# Substitutions in a minibinder against a CdiA C-terminal tRNase domain

The target is the CdiA C-terminal tRNase domain-containing protein from Variovorax sp. WS11.

Target sequence: MSECYGVRLVRIDSKGDEKSPDFVIAEGPNAGMTVDFMFSVDTAYAGTHMNRNFLRSPGDRLAMFNRLNDHLAKADIVPLNFRNLTLENQEHLMEIINQLPPAVRTQLLIIR

Starting binder sequence: LEIERFVRSPTRRTEVLERLRRLPSLVEARLRALGEADPDRIVELTFRFDESNPDFDEDAIVRAALQ

The predicted pose of the binder on its target:
Amino acid sequence: MSECYGVRLVRIDSKGDEKSPDFVIAEGPNAGMTVDFMFSVDTAYAGTHMNRNFLRSPGDRLAMFNRLNDHLAKADIVPLNFRNLTLENQEHLMEIINQLPPAVRTQLLIIR
Amino acid sequence: LEIERFVRSPTRRTEVLERLRRLPSLVEARLRALGEADPDRIVELTFRFDESNPDFDEDAIVRAALQ
């Protein structure tokens, strides 16, 4: 059994609809659940840019709180790629995550 | 690689633990109860994987953690 523990993700074809989640789980007990990743970057430059501008002001924190809630509203699971964040920025993001309702936090998967 | 999940039921806890502990590169699993004022009893599960393990597979770990 080559796929005893695996979950296959199927990309959702979205014609620029930013409200659509990125993937759906195709198989297993959670088949049909949608997934939307945050903080993924394709290049070292994008990662440097993201970290340089991360949560610098109170306005940025409110914007990030709203952005998190938007992703959590459109997808069942929101994996957060902390490996692309500096330790300082991970700490700032955790402060925001801890303000989310506990039940909503169950939709998060933190990858460090 | 470290994976964190927040779960609320004992059954869900067991399912996540059983799924992730089968992965060959797992070296540690921790459980922490969250919030003294949380009536839903949400717990944080943390799993640490050894990236130097020849069987380490980040994609497989993330996919398993999504269940």

All structures and binding outcomes here are computed from models of the complex rather than measured.

## F6D+R22K

F6, in the binder's first strand, rests against target R105 and I110, while R22, in its first helix, has no consistent partner on the target. After F6D+R22K, the binder likely binds far more loosely, so the starting design remains the current lead.

The mutant has no reliable bound arrangement. F6D is the likelier cause, since it trades an aromatic ring for a small charge beside a nonpolar side chain, though R22K is not tested separately.

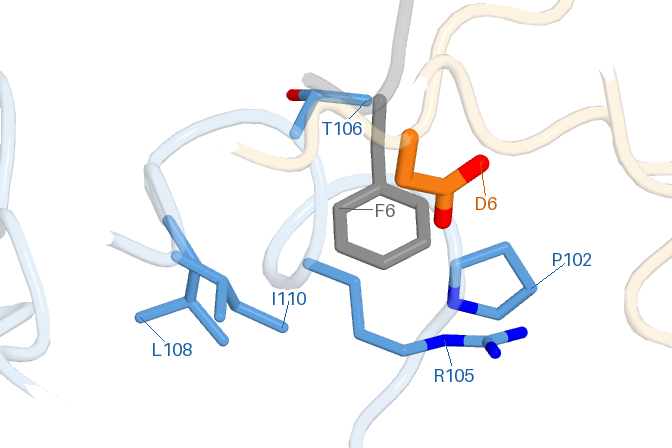
F6D near target R105 and I110, with the old side chain gray, the new one orange and target residues blue. Each close-up shows one of several predicted models, with close polar atoms joined by dashes; only those that persist from model to model count as bonds in the text.

## D38I

D38 sits in a binder loop and makes no lasting contact with the target. It seems that the D38I variant binds much less strongly than the current lead in the prediction.

The binder cannot be placed with confidence, and no lost contact explains why. Aspartate often stabilizes turns, so a branched, nonpolar replacement may disturb the binder's own shape.

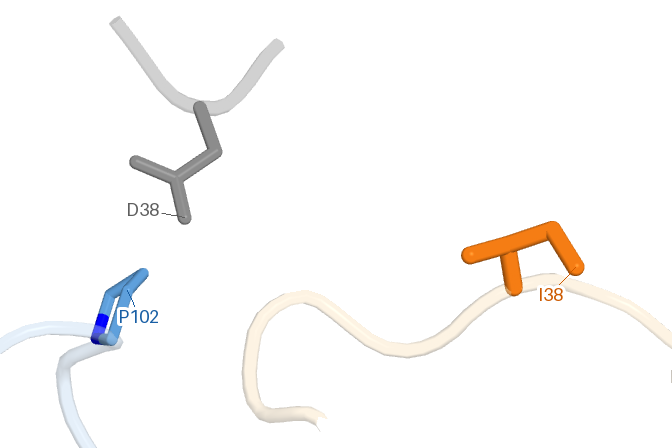
D38I overlaid on the current lead's pose, near target P102.

## E4D+L66Q

Binder E4 pairs its backbone with target I110, lies against that side chain and forms a salt bridge with target R112. L66, in the binder's second helix, nestles among target L9, V35, I77 and L109. Carrying E4D+L66Q, the modelled complex appears far less stable than the current lead.

No dependable pose emerges. Glutamine brings a polar amide into a hydrophobic patch, and aspartate shortens the reach toward target R112. Either could account for the loss.

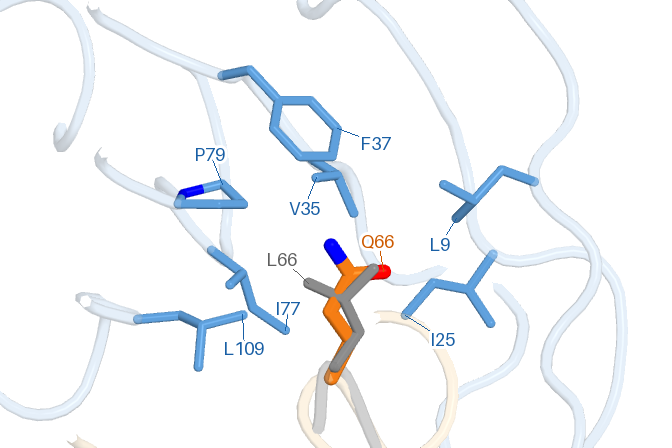
L66Q overlaid on the current lead's pose, among target L9, V35, I77 and L109.

## E2D+R5H

In the binder's first strand, E2 makes a backbone hydrogen bond and a salt bridge with target R112, and R5 leans on target L109. Relative to the current lead, E2D+R5H is predicted to bind worse.

D2 keeps the backbone bond but loses the salt bridge, while H5 still meets target L109. Binder L66 leaves target V35 and gains a backbone hydrogen bond to target N30, as binder Q67 loses a bond to that residue. The shorter acid is a plausible cause, although histidine may contribute.

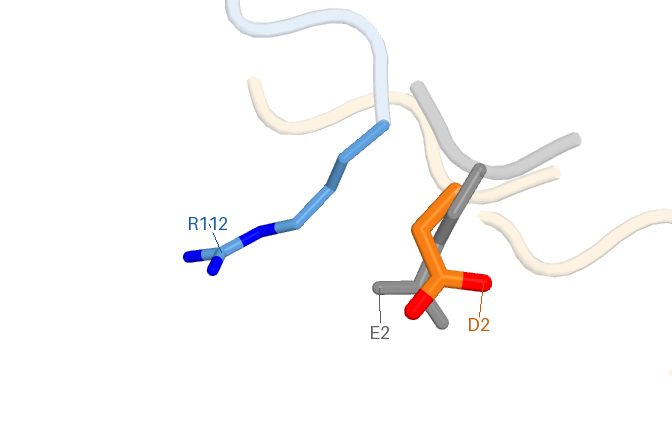
E2D beside target R112.

## F6L+R63K

Binder F6 covers target R105 and I110. R63, in the binder's second helix, lies along target V7 and L9 and hydrogen-bonds to that valine's backbone. After F6L+R63K, the binder is expected to bind far more loosely.

Its position on the target becomes uncertain. Both substitutions look conservative, but leucine lacks the ring's broad face and lysine lacks arginine's flat guanidinium group, so shape may matter at either site.

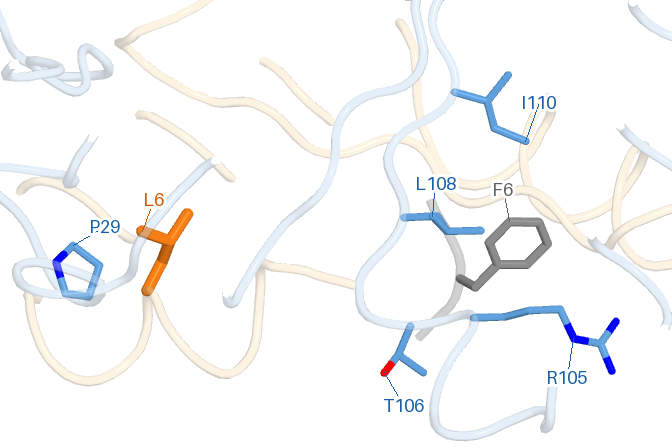
F6L overlaid on the current lead's pose, near target R105, T106 and I110.

## E4A+L66V

Binder E4 engages target I110 and R112, and binder L66 fills the patch around target L9, I77 and L109. The E4A+L66V variant seems, by prediction, to bind much less strongly than the current lead.

The model is too uncertain to show new contacts. Alanine cannot form a salt bridge, and valine, though nonpolar, may be too short for the patch. Their effects cannot be separated.

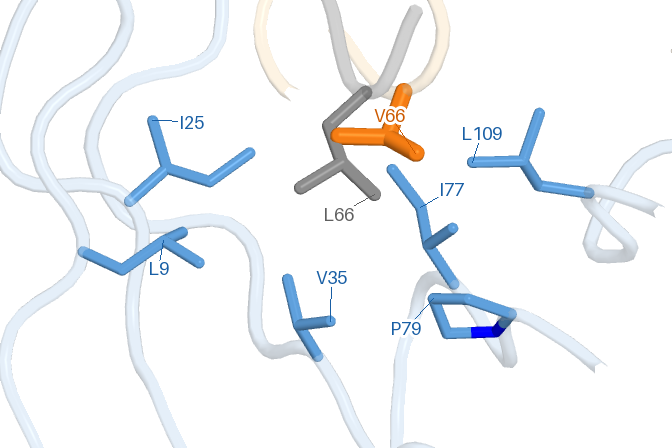
L66V overlaid on the current lead's pose, among target L9, V35, I77 and L109.

## R5Q+A29V

Binder R5 touches target L109, whereas A29, in the binder's second strand, has no regular target contact. Carrying R5Q+A29V, the predicted complex appears more stable, and this mutant becomes the current lead.

Q5 still lies against target L109, and V29 stays out of the interface. Binder L66 gains a backbone hydrogen bond to target N30 and leaves target V35, while binder Q67 loses a bond to N30. The same shifts accompany E2D+R5H, so they do not explain the gain. Glutamine may suit the leucine's surroundings better than a charge does, or valine may steady the binder's strand.

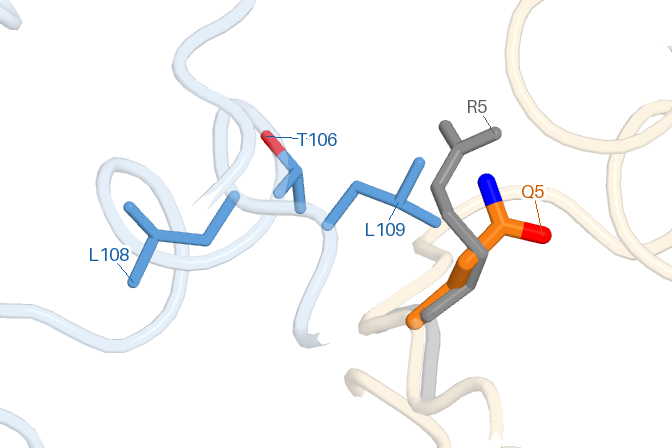
R5Q near target T106, L108 and L109.

## E58L

E58, in the binder's second helix, forms a salt bridge with target R83. Relative to the current lead, E58L is predicted to bind about the same, and it is not kept.

L58 finds no steady partner, while binder Q67 comes to rest on target V7. The salt bridge appears dispensable, perhaps because water competes well for these charges.

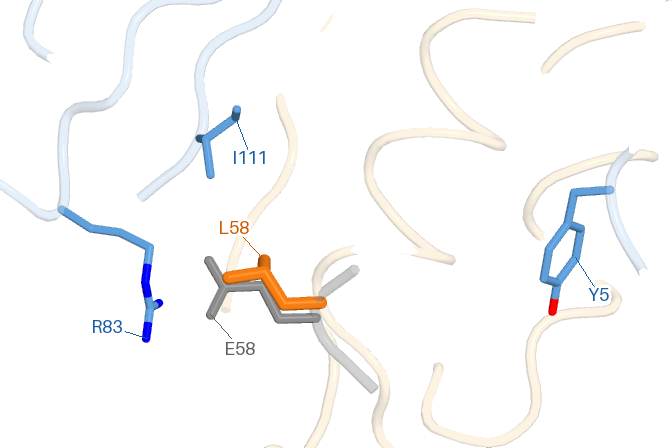
E58L near target Y5, R83 and I111.

## V7L+I42T

The binder's V7, in the first strand, has no persistent target contact, while its loop residue I42 sits on target P102 and T106. After V7L+I42T, the binder is expected to bind far more loosely.

No trustworthy placement results. Threonine would offer target P102 less nonpolar surface, and leucine could upset the binder's internal packing, but neither is tested alone.

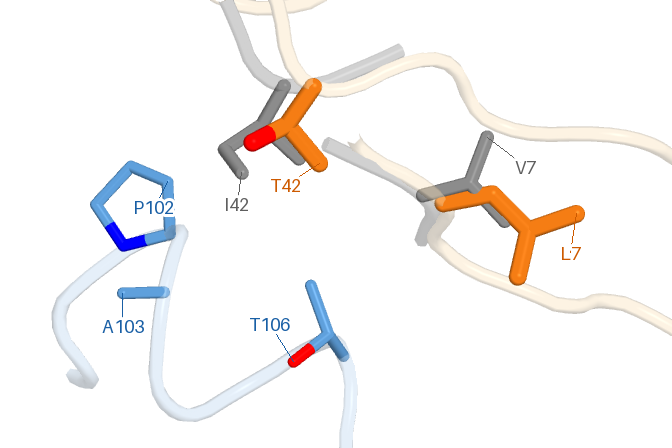
V7L+I42T with target P102, A103 and T106.

## R8M+V62Q

Binder R8, in a loop, only grazes target A103 and T106. V62, in the binder's second helix, presses against target Y5 and I111. It seems from the model that R8M+V62Q binds much less strongly than the current lead.

The bound geometry is unresolved. A polar amide against target I111 is the more obvious suspect, although losing the arginine may also matter.

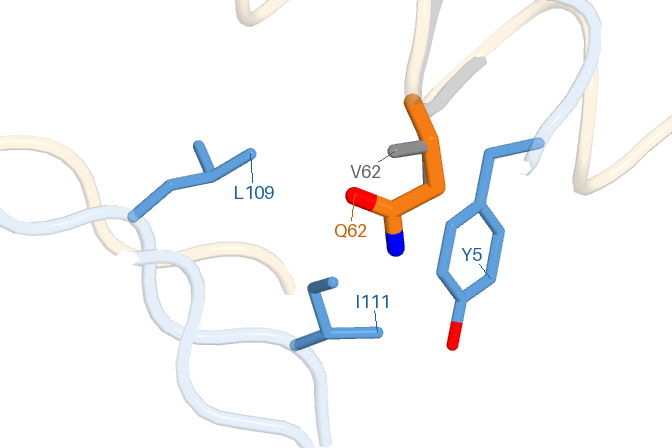
V62Q overlaid on the current lead's pose, near target Y5, L109 and I111.

## E58D

Binder E58 still pairs with target R83, and aspartate offers the same charge on a shorter side chain. Carrying E58D, the computed complex appears less stable than the current lead.

D58 loses steady contact with the target, while binder L23 and Q67 pick up target Y5 and V7, respectively. Leucine gives up the same salt bridge without apparent cost, so aspartate's poor fit in helices is a likelier explanation.

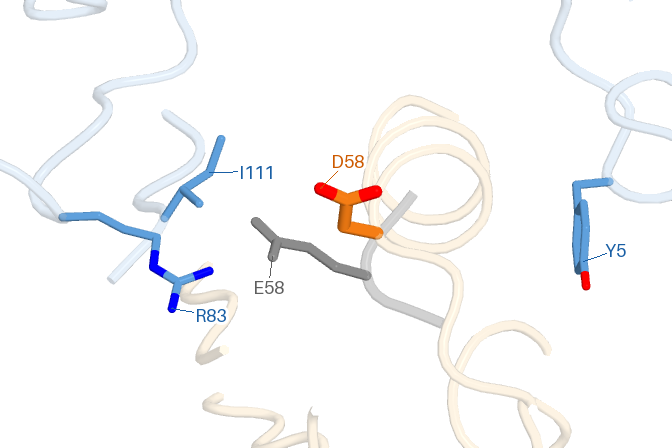
E58D near target Y5, R83 and I111.

## L1K+V62I

L1 opens the binder's first strand against target R83, and binder V62 touches target Y5 and I111. Relative to the current lead, L1K+V62I is predicted to bind far worse.

The prediction settles on no credible complex. Lysine may be repelled by target R83, and isoleucine's extra carbon may crowd the helix against the target.

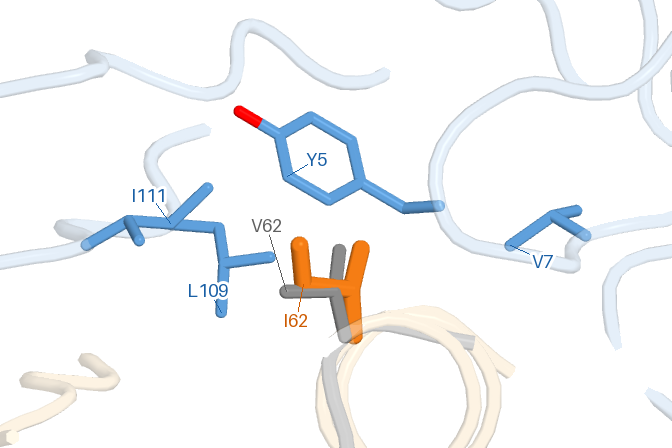
V62I overlaid on the current lead's pose, near target Y5, V7, L109 and I111.

## L66Y+Q67Y

In the current lead, binder L66 contacts target V7, I77 and L109, and both it and the terminal Q67 hydrogen-bond through their backbones to target N30. After L66Y+Q67Y, the modelled binder likely binds far more loosely.

Neither tyrosine can be located reliably. A bulky ring with a hydroxyl may fit the leucine's hydrophobic site poorly, though Q67Y could share the blame.

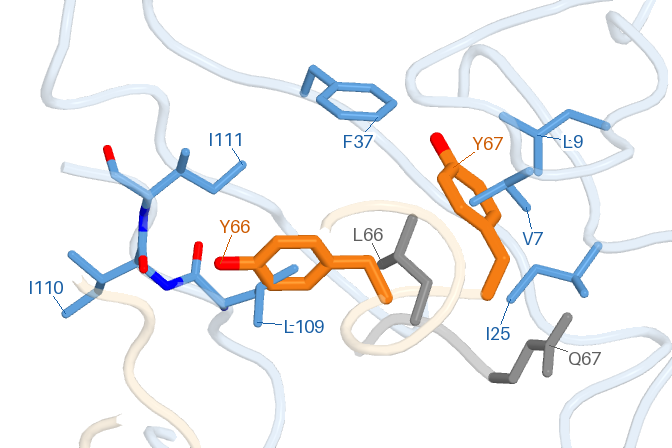
L66Y+Q67Y overlaid on the current lead's pose, near target V7, L9, F37 and L109.

## E4P+F6D

Binder E4 bonds to the backbone of target I110 and pairs with target R112, while binder F6 lies across target R105, T106 and I110. The E4P+F6D variant seems, in the prediction, to bind much less strongly than the current lead.

No clear binding mode remains. Proline lacks the backbone NH used in strand pairing, and aspartate again removes the aromatic surface, so both could weaken this strand's hold.

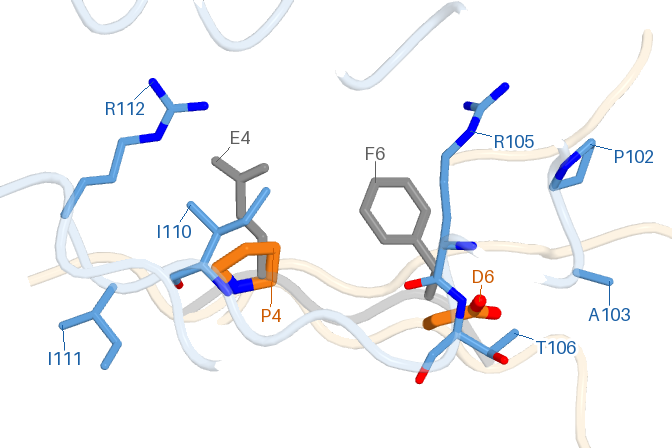
E4P+F6D overlaid on the current lead's pose, near target R105, T106, I110 and R112.

## I42L+V62F

Binder I42 rests on target P102 and T106, and binder V62 on target Y5 and I111. Carrying I42L+V62F, the modelled complex appears less stable than the current lead.

L42 keeps target P102 but exchanges T106 for R105, and F62 retains only target I111. Binder F6 also loses target T106, while binder R8 settles against target P102 and T106. Both replacements are hydrophobic, which suggests a mismatch of shape at one site or both.

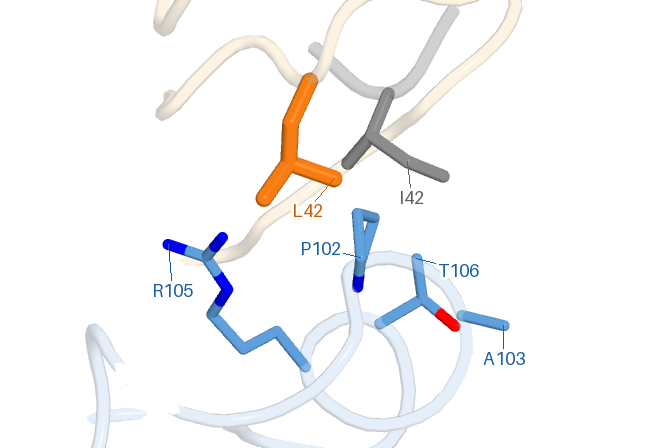
I42L near target P102, A103, R105 and T106.

## R63I

Binder R63 now lies against target G6 and V7, without the hydrogen bond it makes in the starting design. Relative to the current lead, R63I is predicted to bind better, and it is carried forward.

I63 meets target Y5 and R8, and neighboring binder V62 gains target F37. This substitution stands alone, so the gain belongs to it. A compact nonpolar side chain probably seats the helix better, and it removes a positive charge near target R8.

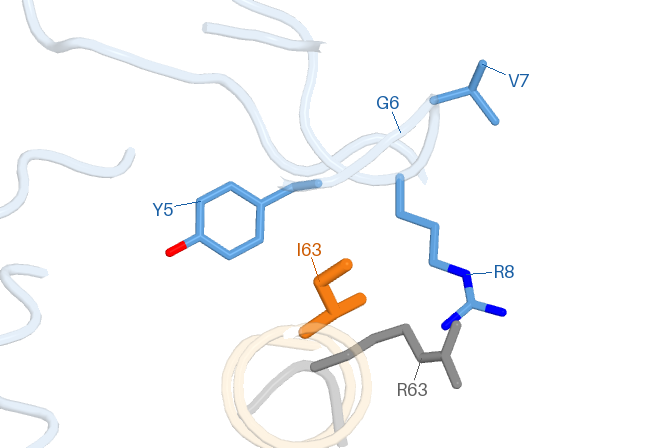
R63I beside target Y5, G6, V7 and R8.

## E58V

In the new lead, binder E58 only brushes target R83 and I111. After E58V, the binder is expected to bind as before, and the lead is unchanged.

V58 makes glancing contact with target M1, and binder I63 adds target L9. As with leucine, a nonpolar residue here seems to find too little surface to help.

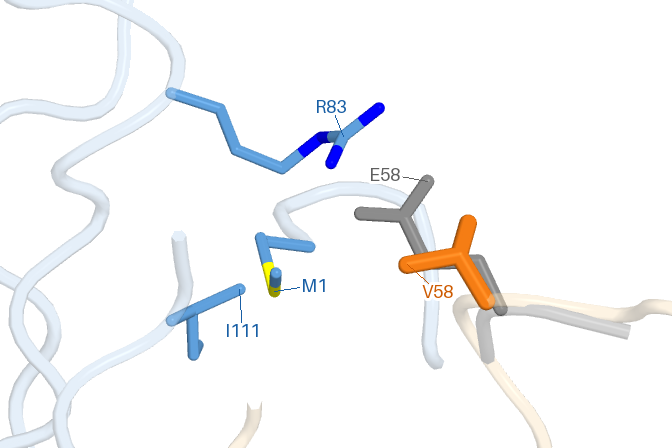
E58V near target M1, R83 and I111.

## V62I+I63A

Binder V62 sits against target F37 and I111, and binder I63 against target Y5 and R8. It seems that the V62I+I63A variant, as modelled, binds less strongly than the current lead.

I62 keeps only target I111, A63 touches just target V7, and binder Q67 loses its backbone pairing with target N30. Added bulk at one position and lost bulk at the next may shift the end of the helix.

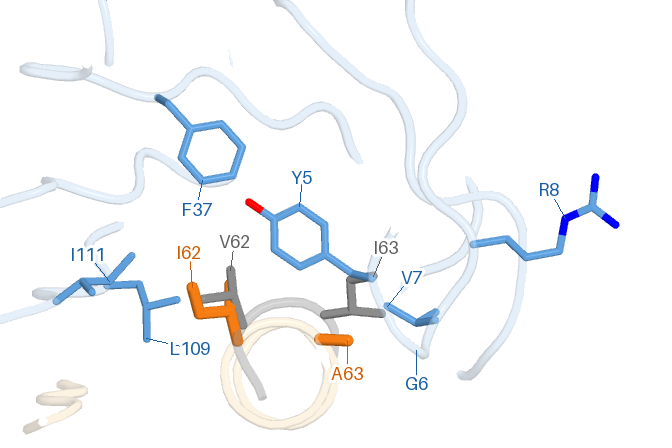
V62I+I63A near target Y5, V7, R8, F37 and I111.

## L31E+E58K

L31, in the binder's second strand, has no stable contact with the target, and binder E58 skims target R83 and I111. Carrying L31E+E58K, the predicted complex appears more stable than the current lead, and both substitutions are kept.

E31 remains outside the interface, and K58 sits close to the like charge of target R83. Binder I63 gains target L9, but it also does so with E58V, to no benefit. The contacts therefore do not explain the improvement, which may arise within the binder from either substitution.

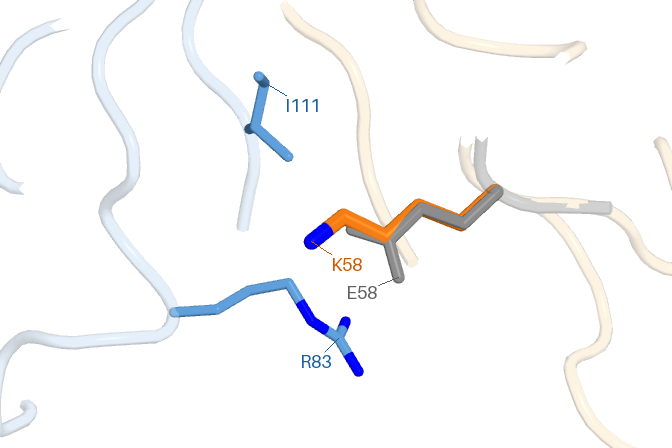
E58K near target R83 and I111.

## R5Q+A29V+L31E+E58K+R63I

The best design overall combines these substitutions and is predicted to bind far better than the starting design, with a confidently modelled interface.

Final binder sequence: LEIEQFVRSPTRRTEVLERLRRLPSLVEVRERALGEADPDRIVELTFRFDESNPDFDKDAIVIAALQ

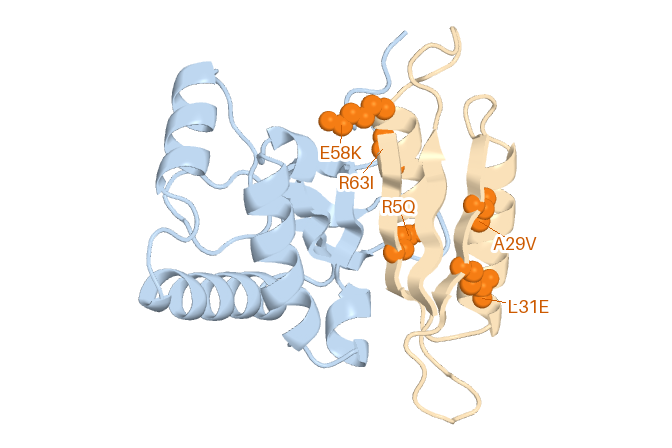
The whole final complex, with the target pale blue, the binder pale orange and side chains that differ from the start as orange spheres.

## What the target wants from a binder

The predictions favor a binder strand that pairs, through the backbones of E2 and E4, with target R112 and I110. Along it, they favor leucine at position 1 against target R83, isoleucine at 3 over target L109 and I111, glutamate at 4 to reach target R112, and phenylalanine at 6 across target R105, T106 and I110. Nearby, binder I42 covers the target helix at P102, A103 and T106.

On the binder's second helix, the models prefer closely fitted aliphatic side chains: valine at 62 against target F37 and I111, isoleucine at 63 against target Y5, R8 and L9, and leucine at 66 among target L9, I77 and L109. Position 58 needs no salt bridge. Only R63I improves predicted binding as a lone substitution, so R5Q+A29V and L31E+E58K are supported only as pairs.

The predictions disfavor shortening the binder's acids at 2 and 4, proline or alanine at 4, lysine at 1, losing the ring at 6, and polar or reshaped side chains at 42, 62 and 66, though all of this rests on paired substitutions. D38I and E58D each lower predicted binding alone, which suggests also protecting the binder's own loop and helix geometry.